The starting design is a 121-residue nanobody that has no reliably modelled position on its target, a MurR/RpiR family transcriptional regulator from Bacilli. All structures and binding outcomes here are computed from models of the complex, and none is measured.

Target sequence: MSHNYLQKLLFPRRKHFNDTENLIADHLLKLGGDVVNKTLSSLSEEIGVSEATIFKFVKKIGFEGFQNFRISKFLLLQTSEKIFHTRVN

Starting design: EVQLVESGGGTVQPGGSLRLSCEVSGTFFSILVMGWDRQAPGKQRELVATILTGGDAAYADSVKGRFAISRDKDKNTVYLEMNNLKPEDTAVYYCDVVYLSRRTGLIAESWGQGTQVTVSS

The predicted pose of the binder on its target:
């Protein structure tokens, strides 16, 4: 799994991240597709930051909200790994 | 759906320069980030450079100071100026785009078929 869009979104921003933002980024990168099974509450506990902080981070990197981030990351990982995910528009 | 057309690859001597181009076309709400990856034979694909819509850029340590990424926001085109090229820069270079899909409303990623860069004496 060499193509991770989250790495591409984060890479040019990392030099501007504070310590808290780097903790969130590192955690999300390690989760990969498992993020689909997470809530803001569970991530808040795992990382040790508030839900509001995680929400603001997700919006900062280009998502409308946590649900959009979670769904987009899952679909991209599924497409990269399985290539058989079908979506009817 | 987006299409990416890469150009500018080739063979050069060590110390030489090349300029890669990538034009992005198709249907999308917005482009979030553009960039370049590369893959050398027998190695994993690696991130080379990225640029945000606002122009903020980042580089892999191995190319920092030698490569420059830029974009033409009027044409959705991204460039990679590669200077002081070394044999270890030999790879297929892929243009990448992360965008907000008009069809799904979700983040999507596309890349081109790649352009060969060869640095040999």
């Amino acid at each position: 799994m060499s193509h991770n869009y989250l790495q591409k979104l984060l890479f040019p921003r990392r030099k501007h991240f504070n310590d808290t933002e780097n903790l969130i980024a590192d955690h999300l990168l390690k989760l990969g597709g498992d993020v689909v099974n997470k809530t803001l509450s569970s991530l808040s506990e795992e990382i040790g930051v508030s839900e509001a902080t995680i929400f603001k981070f997700v919006k900062k990197i280009g998502f409308e909200g946590f649900q959009n981030f979670r769904i987009s990351k899952f679909l991209l990982l599924q497409t990269s790994e399985k290539i058989f995910h079908t979506r009817v528009n | 759906e987006v299409q990416l057309v890469e150009s500018g690859g080739g063979t050069v001597q060590p110390g030489g320069s090349l300029r890669l181009s990538c034009e992005v076309s198709g249907t999308f709400f917005s482009i979030l980030v553009m960039g370049w990856d590369r893959q050398a034979p027998g190695k994993q694909r690696e991130l080379v450079a990225t640029i945000l819509t606002g122009g903020d850029a980042a580089y892999a340590d191995s190319v920092k100071g030698r490569f420059a990424i830029s974009r033409d926001k009027d044409k959705n085109t991204v460039y990679l100026e590669m200077n002081n090229l070394k044999p270890e820069d030999t790879a297929v270079y892929y243009c990448d785009v992360v965008y907000l899909s008009r069809r799904t409303g979700l983040i999507a990623e596309s890349w081109g078929q790649g352009t060969q860069v060869t640095v040999s004496s």

Numbering runs sequentially along each chain, without an antibody numbering scheme. Every substitution is in the nanobody, and every variant is built on and compared with the reference, the best design up to that point.

Leu52Met + Ala57Asp + Ile107Thr, placed in the starting design, shifts predicted binding unfavorably. The first two substitutions lie in CDR2, where they add a flexible side chain and a negative charge, and the third makes a CDR3 position more polar. Neither design has a dependable pose, so contacts cannot explain the decline.

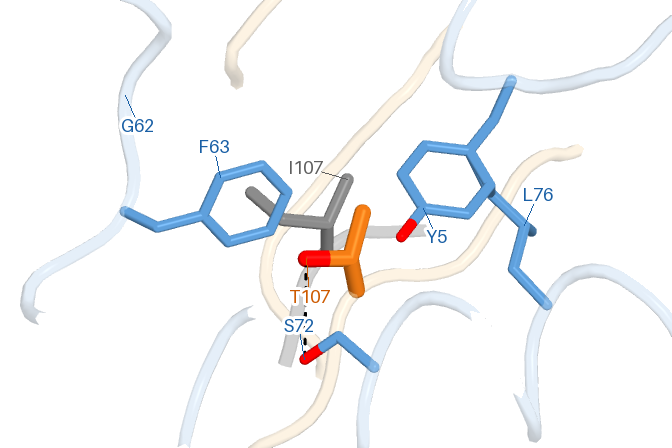
Ile107Thr near target Tyr5, Phe63 and Ser72, with the old side chain in gray, the new one in orange and target residues in blue. The close-ups each come from a single predicted structure, whose polar contacts are dashed; some don't hold up in repeat predictions, and the text doesn't count them.

The Glu109Tyr variant is predicted to perform better against the target than the reference. With an aromatic ring replacing this CDR3 carboxylate, the nanobody takes up a defined position, and Tyr109 rests against target Asn4, Tyr5 and Lys8. The ring probably helps by offering a broad surface to the target's tyrosine and the hydrocarbon stem of its lysine. This variant becomes the reference.

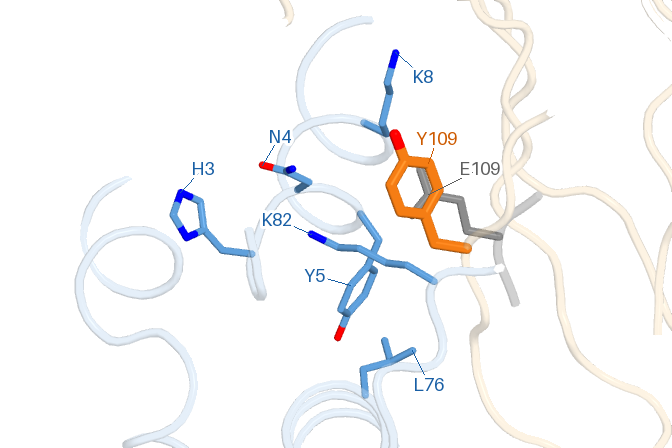
Glu109Tyr with target Asn4, Tyr5 and Lys8.

Ala57Pro + Ala58Ile is predicted to reduce affinity sharply. In the reference's CDR2, the backbone of Ala57 hydrogen-bonds to target Lys15, while Ala58 lies against target Phe11 and Pro12. The variant cannot be placed with confidence. Proline restricts the backbone and removes its amide hydrogen, and isoleucine may be too bulky for the space, so either could be responsible.

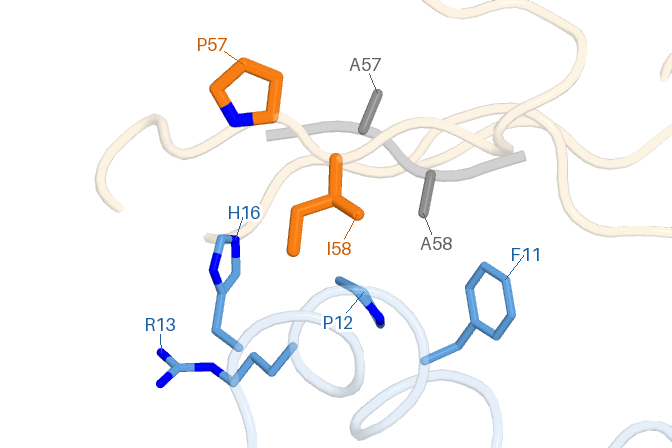
Ala57Pro + Ala58Ile with target Phe11, Pro12, Arg13 and His16.

When Leu52Gln is introduced, modelled binding weakens. Leu52 in CDR2 covers target Pro12 and Arg13, whereas the glutamine variant has no settled pose. A polar amide is probably a poorer partner than leucine for the proline ring and the aliphatic part of the arginine.

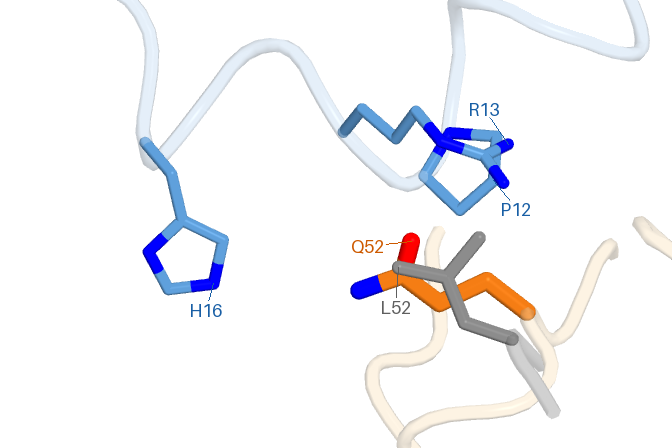
Leu52Gln with target Pro12, Arg13 and His16.

For Gly54Glu, the computed change in binding is negligible. Neither glycine nor glutamate at this CDR2 position makes a lasting contact with the target, which fits a tolerated charge with no partner. Elsewhere, binder Val98 loses touch with target Tyr5. The reference keeps Gly54.

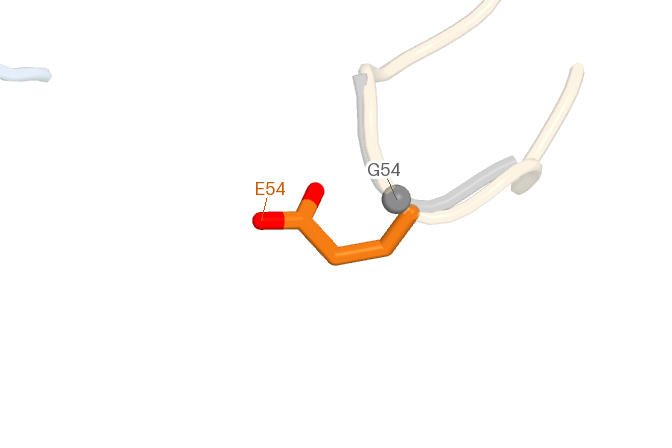
Gly54Glu, with no target residue near enough to be drawn.

Once Tyr59Ser + Asp96Gln + Tyr99Ser is in the sequence, expected affinity is much lower. In the reference, Asp96 of CDR3 lies against target Lys8 and forms a salt bridge with it. Tyr59 of CDR2 only grazes target Phe11, and Tyr99 of CDR3 has no consistent partner on the target. The variant's placement is uncertain. Neutralizing the aspartate is the most obvious suspect, although the two tyrosines could also support the nanobody's loops.

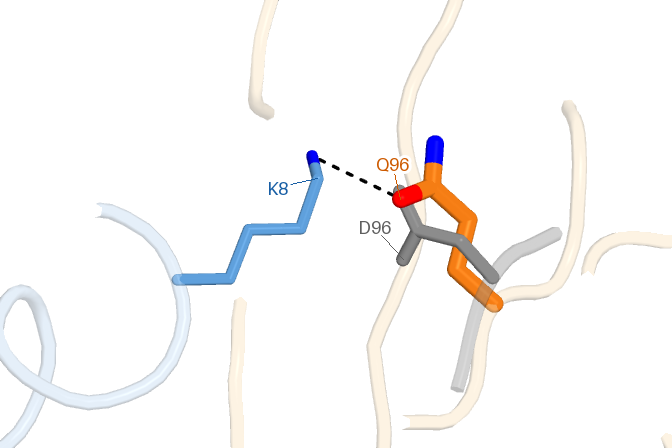
Asp96Gln with target Lys8.

Ala58Arg + Val98Leu shifts predicted binding strongly for the worse. Ala58 fits against target Phe11 and Pro12, and Val98 in CDR3 meets target Tyr5, Lys8 and Leu9. The variant has no dependable pose. Arginine would bring bulk and positive charge to a stretch of the target already rich in basic residues, while leucine changes the shape of a central hydrophobic contact. Their effects cannot be separated.

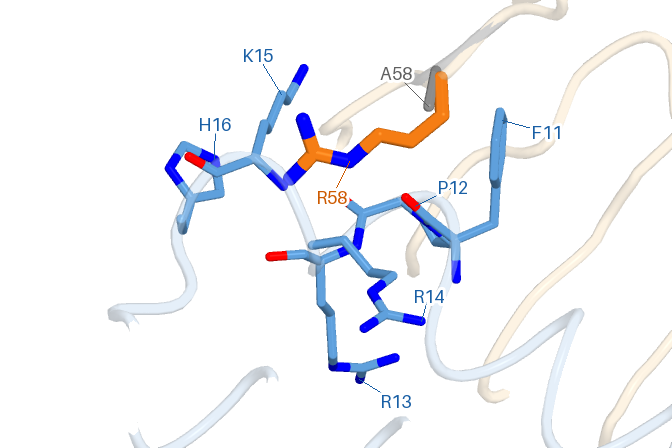
Ala58Arg, with the variant laid onto the earlier design's pose, near target Phe11, Pro12, Arg13 and Lys15.

In the models, the Gly105His variant performs on par with the reference. Gly105 in CDR3 has no regular contact with the target, and histidine only brushes target Asn68. Meanwhile binder Val98, Leu106 and Trp111 lose their contacts with target Tyr5, Ser72 and Phe84, respectively. The substitution is not carried into the next variant.

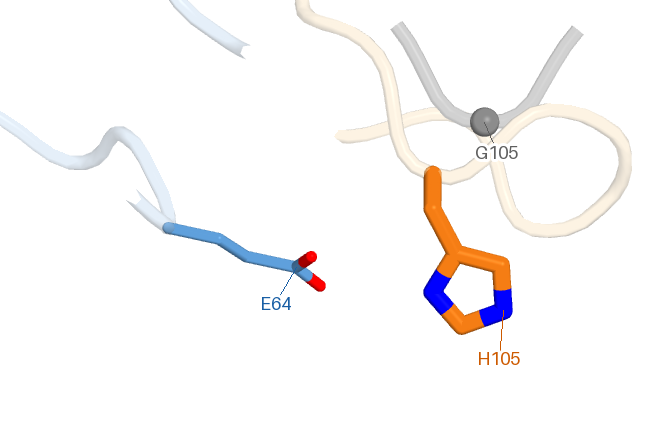
Gly105His with target Glu64.

Leu32Pro + Tyr109Asp is predicted to reduce affinity. Leu32 in CDR1 touches target Leu9, and Tyr109 covers target Asn4, Tyr5 and Lys8, but the variant has no well-defined position. Aspartate returns an acid to position 109, as in the similarly unplaced starting design, which suggests that a nearby lysine is not enough to favor a negative charge here. The proline may also distort CDR1.

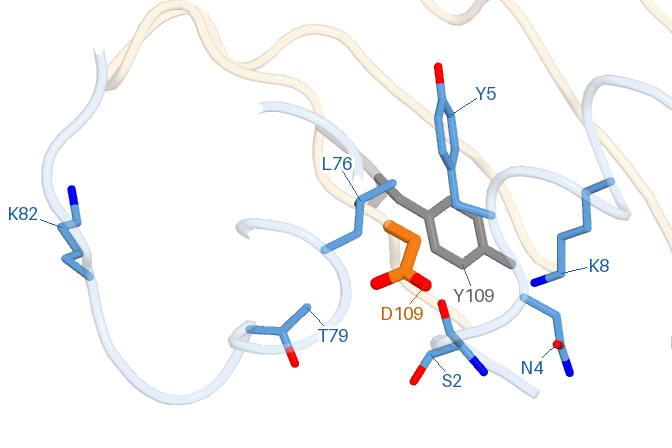
Tyr109Asp with target Asn4, Tyr5 and Lys8.

When Val98Phe is introduced, modelled binding is essentially unchanged. The ring keeps valine's contacts with target Tyr5, Lys8 and Leu9 and also reaches Leu76. Binder Leu100 gains target Glu64, the Gly105 backbone hydrogen-bonds to target Asn68, and binder Leu106 trades target Ser72 for Asn68. However, binder Leu32 parts from target Leu9, and Asp96 no longer nestles against target Lys8. Gains and losses appear to cancel, and the reference keeps Val98.

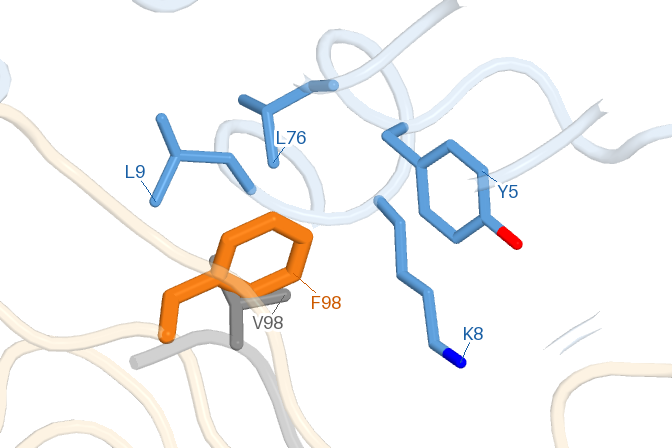
Val98Phe with target Tyr5, Lys8, Leu9 and Leu76.

For Gly54Glu + Val98Ile + Ile107Val, the computed change in binding is an increase. Glu54 still has no steady partner. Ile98 meets the same target residues as valine, and Val107 preserves isoleucine's contacts with target Tyr5 and Phe63 and its backbone hydrogen bond to Ser72. The gains appear in CDR1, where Leu32 adds a backbone hydrogen bond to target Arg13 and a contact with Gly62, and Val33 reaches target Pro12. Binder Leu106 loses target Leu75. Since Gly54Glu alone was neutral, the resized CDR3 side chains may let the nanobody seat better, but no single substitution can be credited. All three enter the reference.

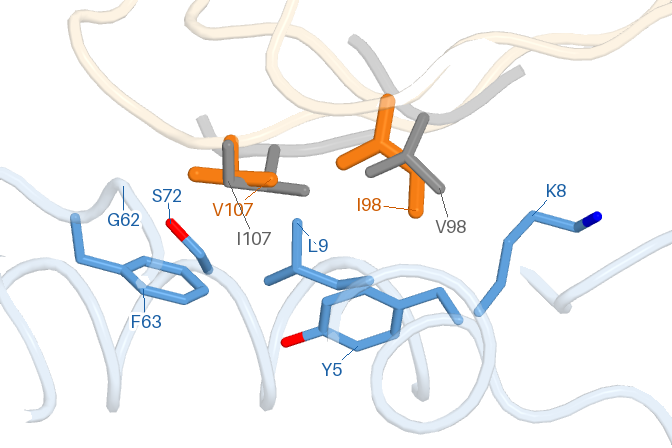
Val98Ile and Ile107Val with target Tyr5, Lys8, Leu9, Phe63 and Ser72.

With Ala58Leu + Gly105Arg + Tyr109Phe in the sequence, expected affinity is far lower. In this reference, Ala58 sits against target Phe11 and Pro12, Gly105 skims target Glu64 and Asn68, and Tyr109 contacts target His3, Tyr5 and Lys8. The variant cannot be positioned reliably. Losing the tyrosine hydroxyl or adding a long arginine could matter, but every variant that enlarges Ala58 has fared much worse, which points to crowding there.

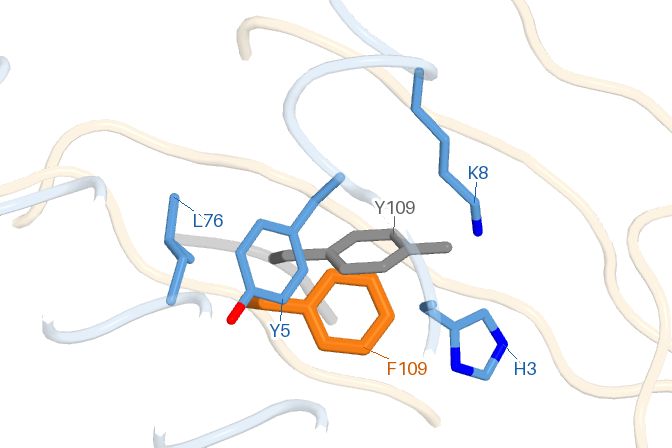
Tyr109Phe with target His3, Tyr5 and Lys8.

Gly105His, placed in the current reference, shifts predicted binding favorably. Where glycine only skims the surface, histidine lies against target Glu64 and hydrogen-bonds to it, while its backbone hydrogen-bonds to target Asn68. An imidazole can donate a hydrogen bond to a carboxylate, which suits this loop of the target. The same substitution was neutral before Gly54Glu + Val98Ile + Ile107Val, so those changes may have brought it within reach of its partners. His105 joins the reference.

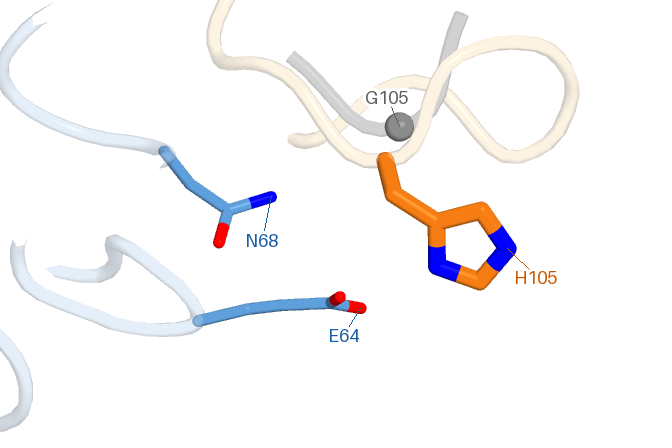
Gly105His with target Glu64 and Asn68.

The Leu52Gly + Leu100Tyr variant is predicted to perform far worse than the reference. Leu52 covers target Pro12 and Arg13, whereas glycine makes only faint contact with Pro12. In CDR3, Tyr100 keeps leucine's contact with target Glu64 and adds a hydrogen bond to it. The visible loss is thus at position 52, where glycine removes nonpolar surface and may loosen CDR2, though a cost from the tyrosine is not excluded.

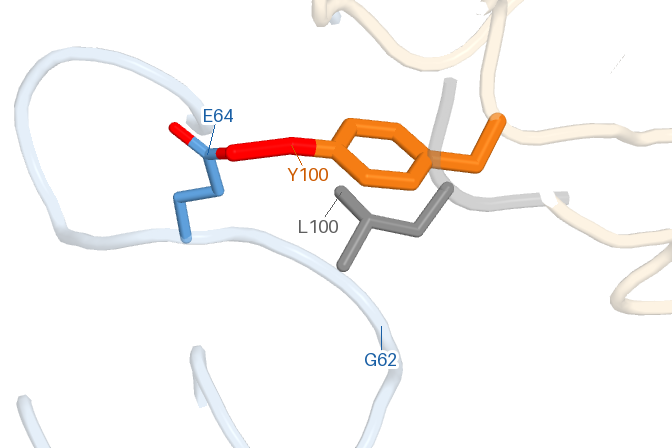
Leu100Tyr with target Gly62 and Glu64.

Val33Ala + Leu52Ala is predicted to enhance affinity. Ala33 in CDR1 keeps valine's contact with target Leu9 but gives up Pro12, and Ala52 still touches both target Pro12 and Arg13, which glycine did not manage. Binder Thr50 now hydrogen-bonds to the backbone of target Lys8, and the previously unpaired Glu54 forms a salt bridge with target Arg13. Trimming the two side chains plausibly lets CDR2 settle closer while retaining a nonpolar contact. Both alanines are carried forward, with the credit shared.

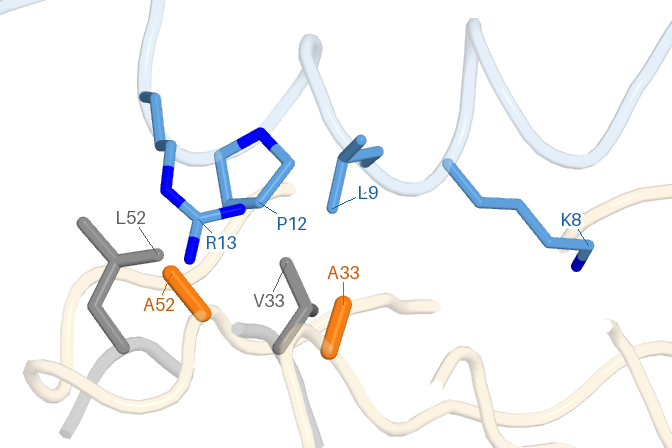
Val33Ala + Leu52Ala with target Lys8, Leu9, Pro12 and Arg13.

When Ile51Val + Ala52Tyr is introduced, modelled binding is greatly weakened. Val51 in CDR2 loses isoleucine's marginal contact with target Pro12. Tyr52 keeps alanine's partners and adds a hydrogen bond to target Arg13, and binder Asp56 reaches target Pro12. Yet binder Leu32 loses its backbone hydrogen bond to target Arg13, Ala33 leaves target Leu9, and Thr50 loses its bond to the target's Lys8 backbone. The large ring probably props the surfaces apart, although the valine may contribute.

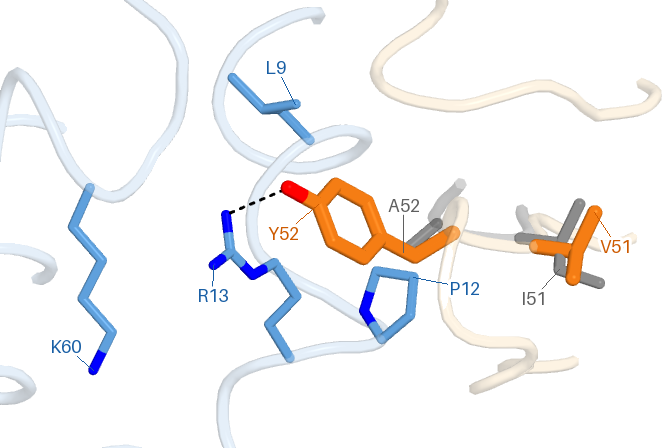
Ile51Val + Ala52Tyr with target Leu9, Pro12 and Arg13.

For Ile98Tyr, the computed change in binding is a decrease. Tyrosine touches target Tyr5, Lys8 and Leu9 just as isoleucine does, but its neighbors shift. Binder Asp96 and Tyr109 no longer lie snugly against target Lys8, and Ala33 loses target Leu9. Tyr109 picks up target Thr79 and Ile83, and framework Arg45 also reaches that isoleucine. As with phenylalanine, the ring seems to disturb the fit around the target's Lys8 and Leu9, and here the new contacts apparently do not compensate.

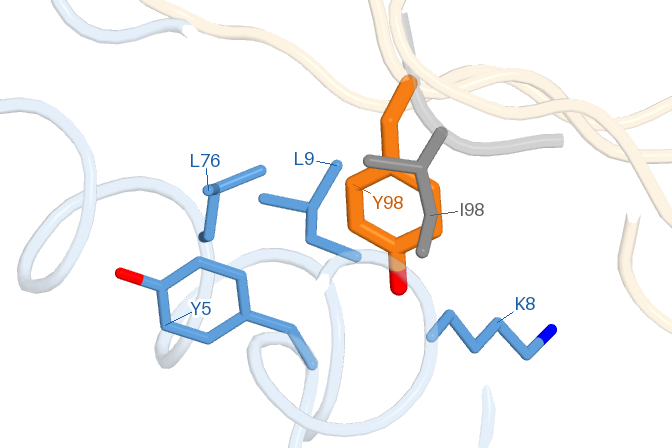
Ile98Tyr with target Tyr5, Lys8, Leu9 and Leu76.

The best design overall is the reference established by Val33Ala + Leu52Ala. It differs from the start by Val33Ala + Leu52Ala + Gly54Glu + Val98Ile + Gly105His + Ile107Val + Glu109Tyr and is predicted to bind far better, with moderate confidence in the modelled interface.

Final design: EVQLVESGGGTVQPGGSLRLSCEVSGTFFSILAMGWDRQAPGKQRELVATIATEGDAAYADSVKGRFAISRDKDKNTVYLEMNNLKPEDTAVYYCDVIYLSRRTHLVAYSWGQGTQVTVSS

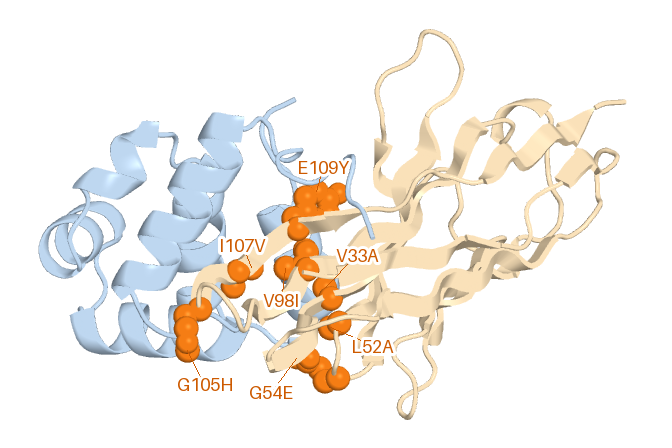
The whole final complex, with the target in pale blue, the binder in pale orange and side chains that differ from the start as orange spheres.

The predictions favor a binder that fits closely around the target's helical N-terminal stretch. Target Lys8 is central. It forms salt bridges with binder Asp96 and framework Asp37, its backbone accepts a hydrogen bond from Thr50, and it is flanked by framework Leu47, Ile98 and Tyr109. Target Tyr5 and Leu9 call for hydrophobic cover, best supplied here by a medium aliphatic side chain at binder position 98 and tyrosine at 109, with Leu32 and Ala33 alongside. Around target Leu9, Phe11 and Pro12, the models prefer small nonpolar residues, with alanine at binder positions 33, 52 and 58. Polar partners suit the edge, where binder Glu54 pairs with target Arg13 and Asp56 hydrogen-bonds to target His16.

A second patch belongs to CDR3. The models favor histidine at position 105, bonding to target Glu64 and Asn68, with nonpolar Leu100, Leu106 and Val107 against target Glu64, Ile71 and Phe63, respectively, and the Val107 backbone bonded to target Ser72.

On the binder, the predictions argue against glutamine at 52, tyrosine at 98 and an acid at 109. Less directly, since these came with other substitutions, they discourage enlarging Ala58, placing glycine or tyrosine at 52, neutralizing Asp96 and putting proline at 32 or 57. They favor preserving the close fit from target Lys8 to Arg13 over adding an isolated hydrogen bond at its expense.